# Mutating a minibinder against mycolyltransferase

The target is a mycolyltransferase from Mycobacteriaceae.

Target sequence: MLSGAPTTVSAPGVGEVTLDGATAEAYQKAGGEAALGAPTAQPQQIGDGTAVAFTNGTIYSSPSTGAHVVRGEILRAYLAAGGPTGELGFPTGEQTESGGGPTVSGGGWTSPFQNGTVSWVNKGNGVFGATVSAK

Starting binder: GRELSKEEKELHKIINEYIKEIKKEKKEKGEDEPVRQIFLLVSKGIYILYIVTYDPKENTVTIEIIEFPADN

A model of the two together, with the target as the first chain:
Amino acid sequence: MLSGAPTTVSAPGVGEVTLDGATAEAYQKAGGEAALGAPTAQPQQIGDGTAVAFTNGTIYSSPSTGAHVVRGEILRAYLAAGGPTGELGFPTGEQTESGGGPTVSGGGWTSPFQNGTVSWVNKGNGVFGATVSAK
Amino acid sequence: GRELSKEEKELHKIINEYIKEIKKEKKEKGEDEPVRQIFLLVSKGIYILYIVTYDPKENTVTIEIIEFPADN
């Protein structure tokens, strides 16, 4: 255990869920239960990493990338691309505004992954689309 | 966002297998022309368009996903 202490969270319909230190730290940084809600399943092992699904997002963690939150339309597109075992791999950071932000045509939010990005982009005229770009 | 339907999950598996296959095929044949494949799902009053592009020269996969109501 090289990152923060493990934390146990009580989850309706799931029971007690123990978050490892890295996941627990990411959960709290994201705003904890108030922001992400409670876990919706027990943690899943994925290769040498983990995934913990919450009401409002999922935290993916691996030794090489650390723990990061993926949520909203970016999470939906990430899962369409196969999630952590797909072309993108694990997330490497949190989403950030891009291209002047979501109110500007061509702007939106972008989340980084091991092999690429997922963006939720304002295409103009009130239309948004998700874009996965992976090498 | 909304919950993924069973149909969406099934199509995602098909798309991911397609991506693995087309990347392998293009590399094995030495082809460098981009390929584009479109998938359309109609589920529970929603049309979901997936535009999948693989560019062998850049070794880049792009998936653009656009949802709109079925009554358009």

Every structure and outcome here is computational, coming from prediction rather than experiment.

## The first helix and third strand

Step 1 is K20R, and this variant's predicted engagement with the target intensifies. Position 20, in the binder's first helix, makes no lasting target contact as either lysine or arginine. Nearby, the binder's Asn16 loses its hydrogen bond to the backbone of target Gly82. The contacts don't explain the gain, but K20R becomes the baseline, the best design so far on which further mutations are made.

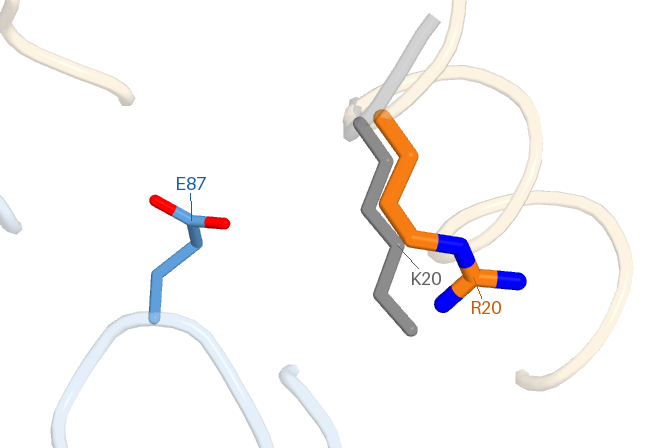
K20R with target Glu87, showing the old side chain in gray, the new one in orange and the target in blue. The close-ups each come from a single predicted structure, whose polar contacts are dashed; a bond that most other predictions lack is treated as absent in the text.

Step 2 is N16F, and predicted binding is greatly diminished. Asn16, on the same helix, hydrogen-bonds to the backbone of target Ala80 and rests against Ala81. Phenylalanine lies against Gly82 and Gly86 instead, while binder Lys23 gains packing with target Glu87. A ring cannot replace the amide's hydrogen bond, which probably matters more than the added surface.

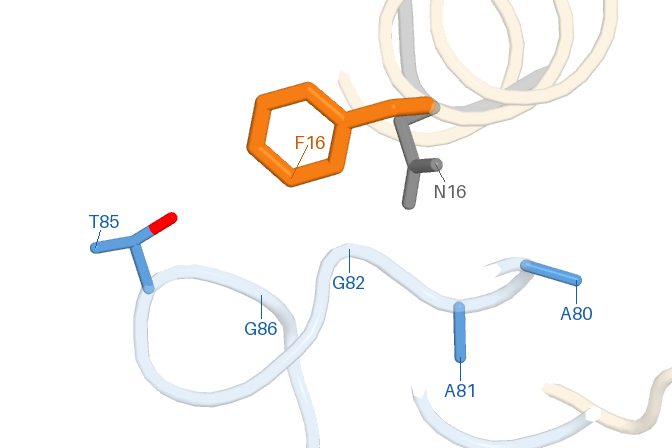
N16F with target Ala80, Ala81, Gly82, Thr85 and Gly86.

Step 3, V61A, comes out with severely impaired binding in the model. This residue in the binder's third strand keeps its backbone hydrogen bond to target Ala134. However, binder Arg2 loses its backbone hydrogen bond to target Arg76, and binder Ile19 comes off target Glu87. Valine favors strands more than alanine does, so it may support the binder's overall shape.

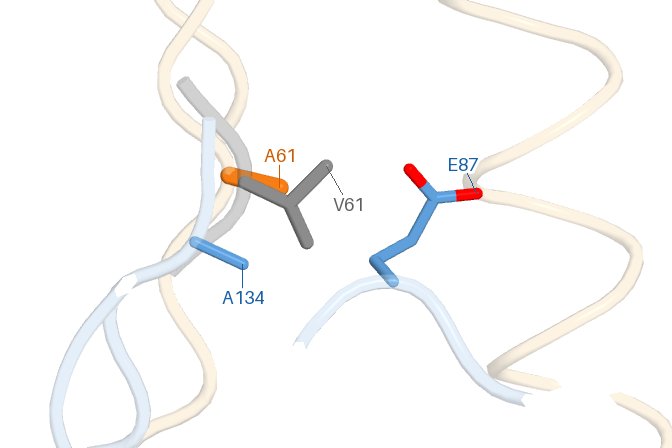
V61A with target Glu87 and Ala134.

## The loops and the strand's side chains

Following E3K in step 4, the target is expected to be bound worse than by the baseline. Position 3, in the binder's N-terminal loop, only grazes target Arg76 before and after. No contact changes, though adding a positive charge near an arginine could be unfavorable.

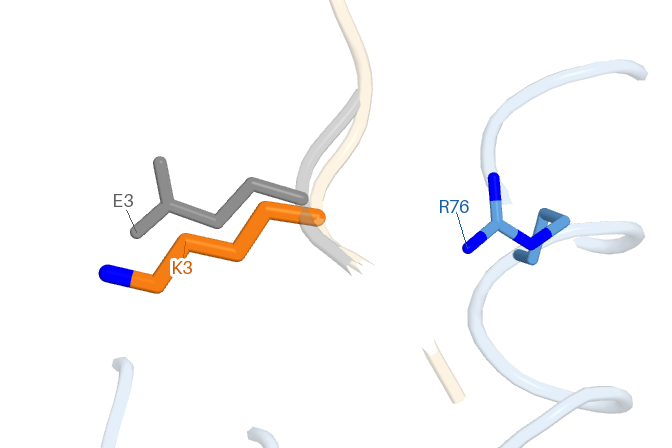
E3K with target Arg76.

Step 5 gives the I66E form, which is predicted to grip the target far less tightly. Ile66, in the third strand, has no steady partner on the target, whereas glutamate forms a salt bridge with target Lys123.

The binder's helix contacts shift as well. Asn16 trades target Ala80 and Ala81 for a hydrogen bond to the Gly82 backbone, His12 picks up target Leu79, and Ile19 leaves target Glu87. Isoleucine may help hold the binder in register, and the new salt bridge doesn't make up for its loss.

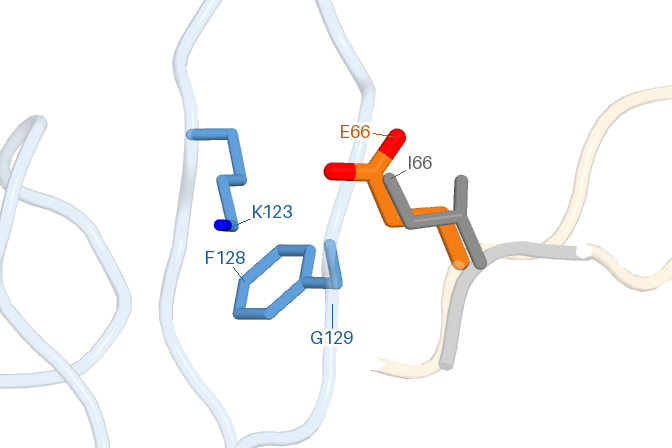
I66E with target Lys123, Phe128 and Gly129.

With E58R in step 6, the binder is expected to bind much less tightly. Glu58 sits in the loop before the third strand and just brushes target Lys135. The arginine variant has no reliable pose, so its contacts can't be read. Swapping a negative charge for a positive one near lysine plausibly turns attraction into repulsion.

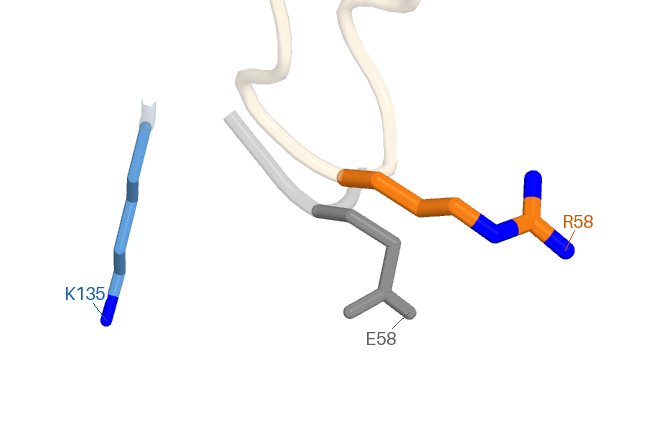
E58R with target Lys135.

Step 7 is E64Q, and modelled engagement fades sharply. In the baseline, Glu64 on the third strand forms a salt bridge with target Lys123, and both hydrogen-bonds to and lies against target Thr131. With glutamine, the binder can't be placed confidently. Glutamine is similar in size and can still hydrogen-bond, so the missing charge is the likely cause.

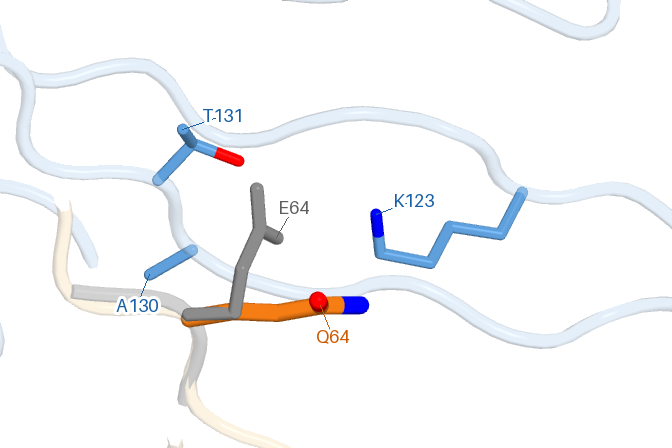
E64Q laid onto the earlier design's pose, with target Lys123, Ala130 and Thr131.

Step 8 is E58Q, with predicted binding diminished. Like glutamate, glutamine makes only glancing contact with target Lys135, and binder Lys23 gains packing against target Glu87. Neutralizing position 58 costs less than reversing its charge did, which fits an electrostatic attraction acting without a close salt bridge.

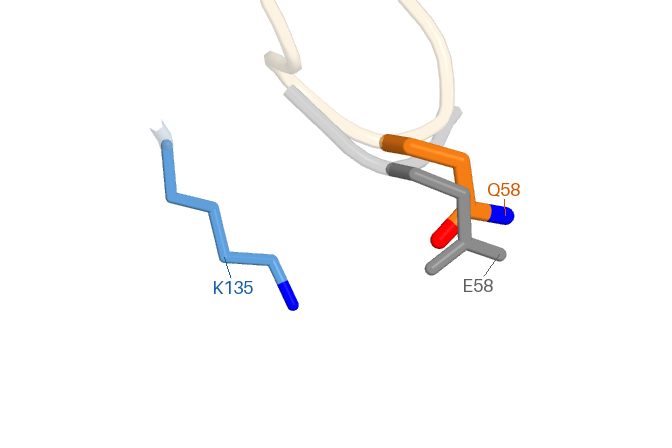
E58Q with target Lys135.

For step 9, E64R, the model gives badly impaired binding. Arginine replaces the glutamate that paired with target Lys123 and Thr131, and no dependable pose emerges. Both the neutral and the positive substitution fare poorly, suggesting that this spot needs an acid.

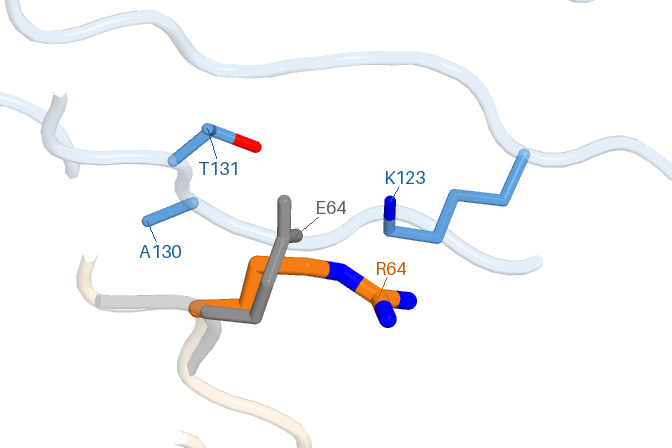
E64R laid onto the earlier design's pose, with target Lys123, Ala130 and Thr131.

## Around the target's helix

Following E8F in step 10, the target is predicted to be bound far worse than by the baseline. Glu8, early in the binder's first helix, forms a salt bridge with target Arg76, which phenylalanine hardly reaches. Binder Arg2 also loses its backbone hydrogen bond and packing with Arg76. Glu8 may therefore help hold that arginine and the binder's N-terminus together.

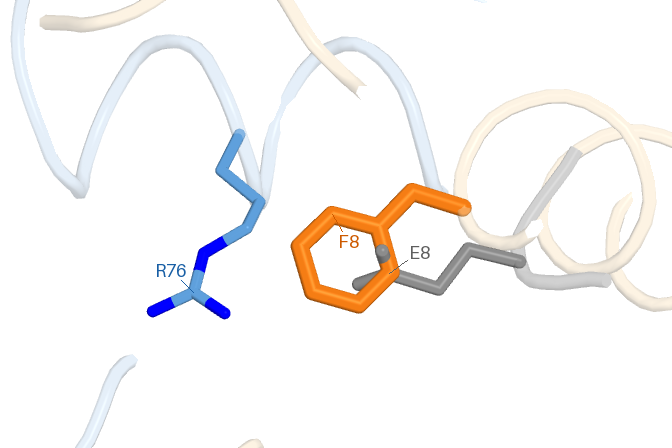
E8F with target Arg76.

Step 11 gives the H12Y form, whose computed grip is much looser. His12, a turn further along the helix, rests on target Ala80. Tyrosine spreads over Ala80, Ala81 and Gly82, but binder Asn16 loses its hold on Ala80 and Ala81, and binder Arg2 loses its hydrogen bond to target Arg76. The larger ring seems to crowd out a more useful neighbor.

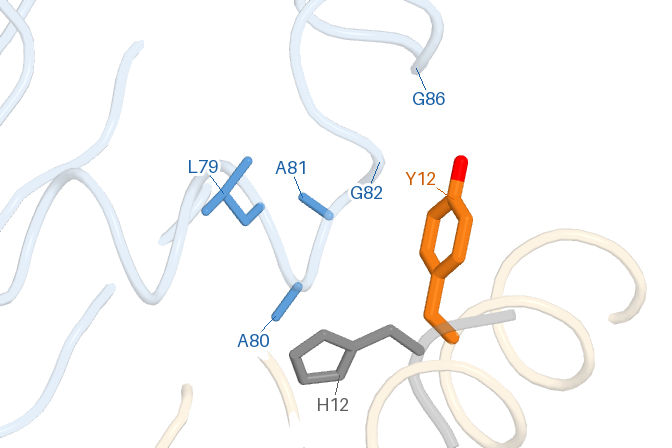
H12Y with target Leu79, Ala80, Ala81, Gly82 and Gly86.

After R2E in step 12, the binder is predicted to bind less tightly. Arg2, in the N-terminal loop, packs against target Arg76 and makes a backbone hydrogen bond with it, despite their like charges. Glutamate looks more complementary, yet makes no persistent target contact. Binder His12 gains packing on target Leu79, and binder Lys23 on target Glu87, but these apparently don't cover the loss.

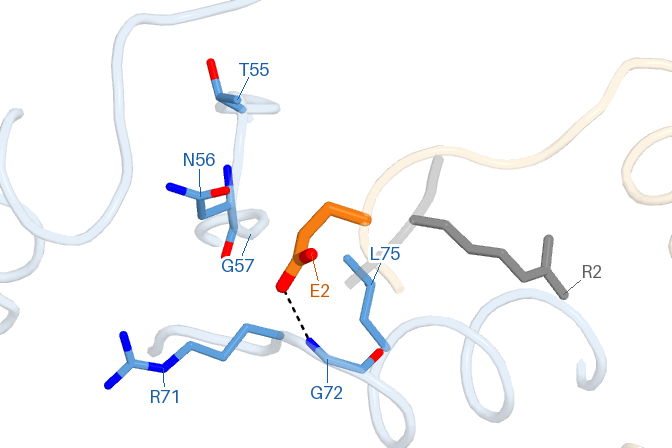
R2E with the old binder laid onto the new pose, showing target Thr55, Asn56, Gly57, Arg71, Gly72 and Leu75.

Step 13 is I63E, and predicted engagement falls away steeply. Ile63, in the third strand, nestles against target Ala81 and Val132 and pairs with Val132 through the backbone. The variant yields no trustworthy pose. Burying a carboxylate between these nonpolar side chains would probably be costly.

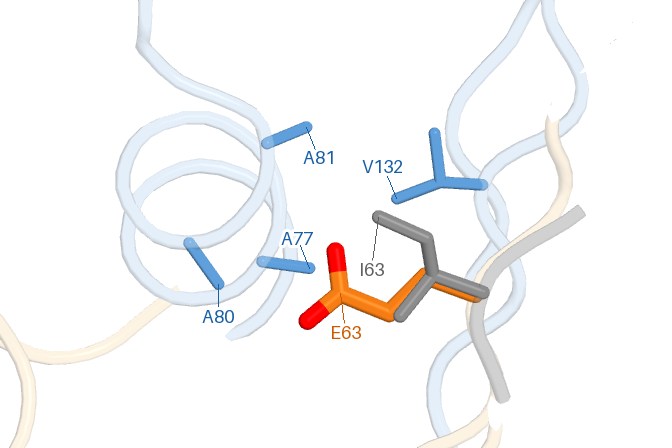
I63E laid onto the earlier design's pose, with target Ala77, Ala80, Ala81 and Val132.

Step 14 is E3P, and predicted binding is enhanced. Proline skims target Arg76 just as glutamate did, so no new contact accounts for this. It restricts the backbone and may steady the loop between Arg2 and Leu4. The result also suggests that E3K suffered from adding lysine rather than from losing the acid. E3P joins K20R in the baseline.

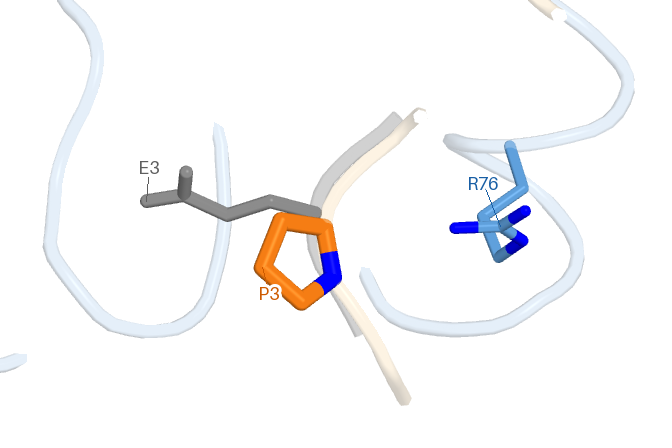
E3P with target Arg76.

## The Glu87 loop and the strand pairing

Step 15, K23T, leaves modelled binding heavily impaired. Lys23, on the binder's first helix, lies against target Glu87 and forms a salt bridge with it. With threonine, the complex has no convincing pose. Threonine is short, uncharged and less suited to a helix, and any of these could contribute.

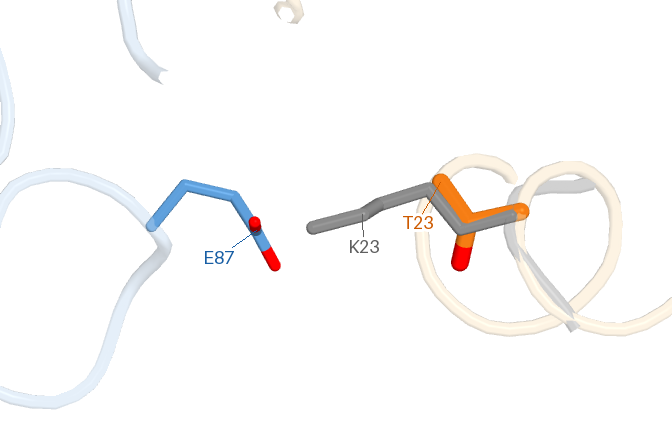
K23T laid onto the earlier design's pose, with target Glu87.

Following I65N in step 16, the target is expected to be bound much worse than by the baseline. Ile65, in the third strand, packs against target Ala77 and makes a backbone hydrogen bond with Ala130. The variant can't be positioned with confidence. Asparagine is polar and a poor strand former, so it likely undermines both roles.

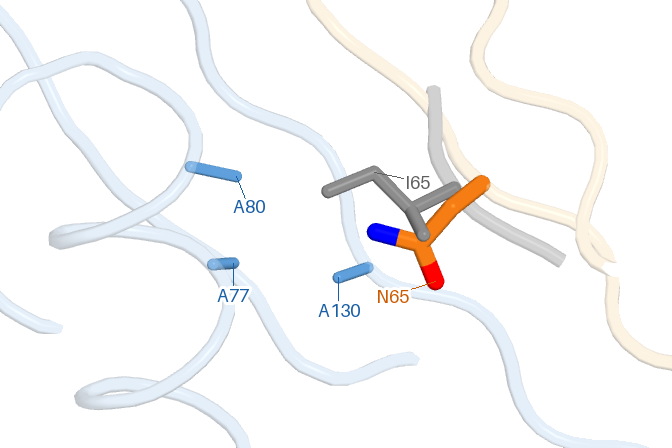
I65N laid onto the earlier design's pose, with target Ala77, Ala80 and Ala130.

Step 17 gives the T62I form, predicted to grip the target more tightly. Thr62, on the same strand, only brushes target Thr131, Val132 and Ser133, while isoleucine settles against Ser133. It keeps the beta-branching that strands favor and adds nonpolar surface, which plausibly explains the gain. T62I is carried into the baseline.

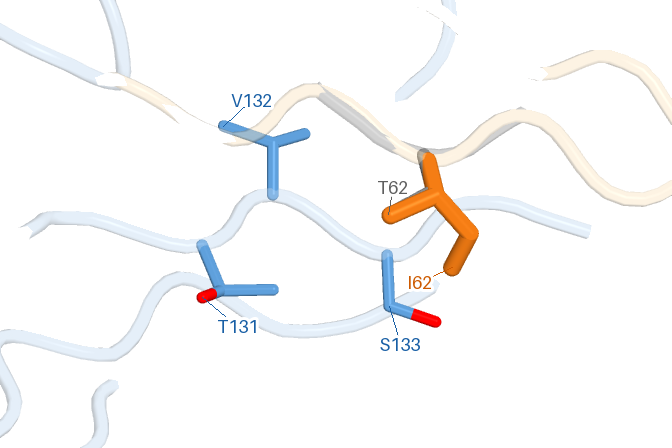
T62I with target Thr131, Val132 and Ser133.

Step 18 tries V61A on this updated baseline, and the binder is predicted to bind far less tightly. Val61 pairs with target Ala134 through the backbone, and this time the alanine variant has no reliable pose. A large loss on both backgrounds suggests that the side chain matters even where the visible contact is a backbone one.

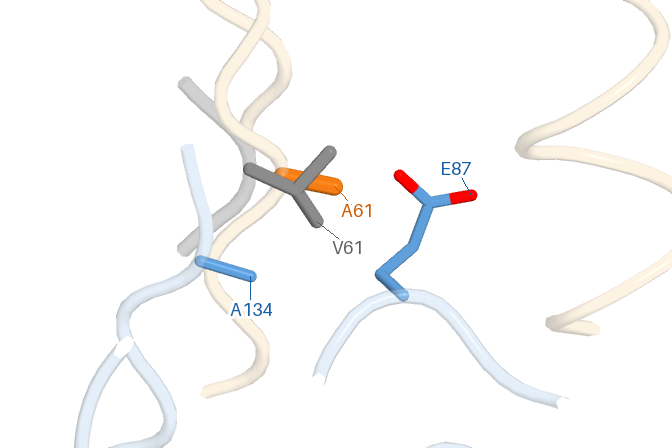
V61A laid onto the earlier design's pose, with target Glu87 and Ala134.

## What this target wants from a binder

The best design combines E3P/K20R/T62I. It has a confidently modelled interface and is predicted to bind far better than the starting design.

Final binder: GRPLSKEEKELHKIINEYIREIKKEKKEKGEDEPVRQIFLLVSKGIYILYIVTYDPKENTVIIEIIEFPADN

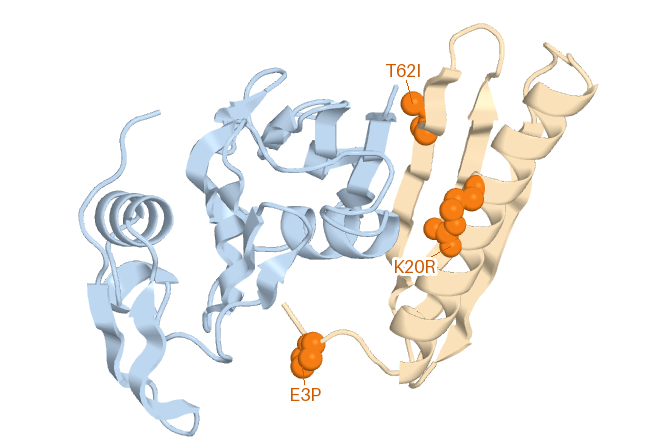
The whole final complex, with the target in pale blue, the binder in pale orange and the side chains that differ from the start as orange spheres.

The predictions favor a binder strand that pairs with target Ala130, Val132 and Ala134 and carries beta-branched, nonpolar side chains. Binder Ile63 and Ile65 cover target Ala81, Val132 and Ala77, Ile62 adds packing on Ser133, and Val61 and Ile66 seem to give indirect support.

Along the target's helix, they favor modestly sized partners: binder His12 against Ala80, and Asn16 hydrogen-bonded to that residue's backbone. Target Arg76 is met by salt bridges from binder Glu8 and Glu67 and by Arg2's packing and hydrogen bond, while target Glu87 takes binder Lys23 and Ile19. Acids are preferred at binder positions 58 and 64, near target Lys135 and Lys123, although Glu64 is not among the final model's steady contacts. Pro3 and Arg20 help without an evident new contact.

What the predictions disfavor is phenylalanine at binder position 8 or 16, tyrosine at 12, polar replacements for the strand's isoleucines, trimming Val61, and removing or reversing the charges at 2, 23, 58 and 64. An extra contact is not enough on its own, since I66E and H12Y each add some while displacing those already in place.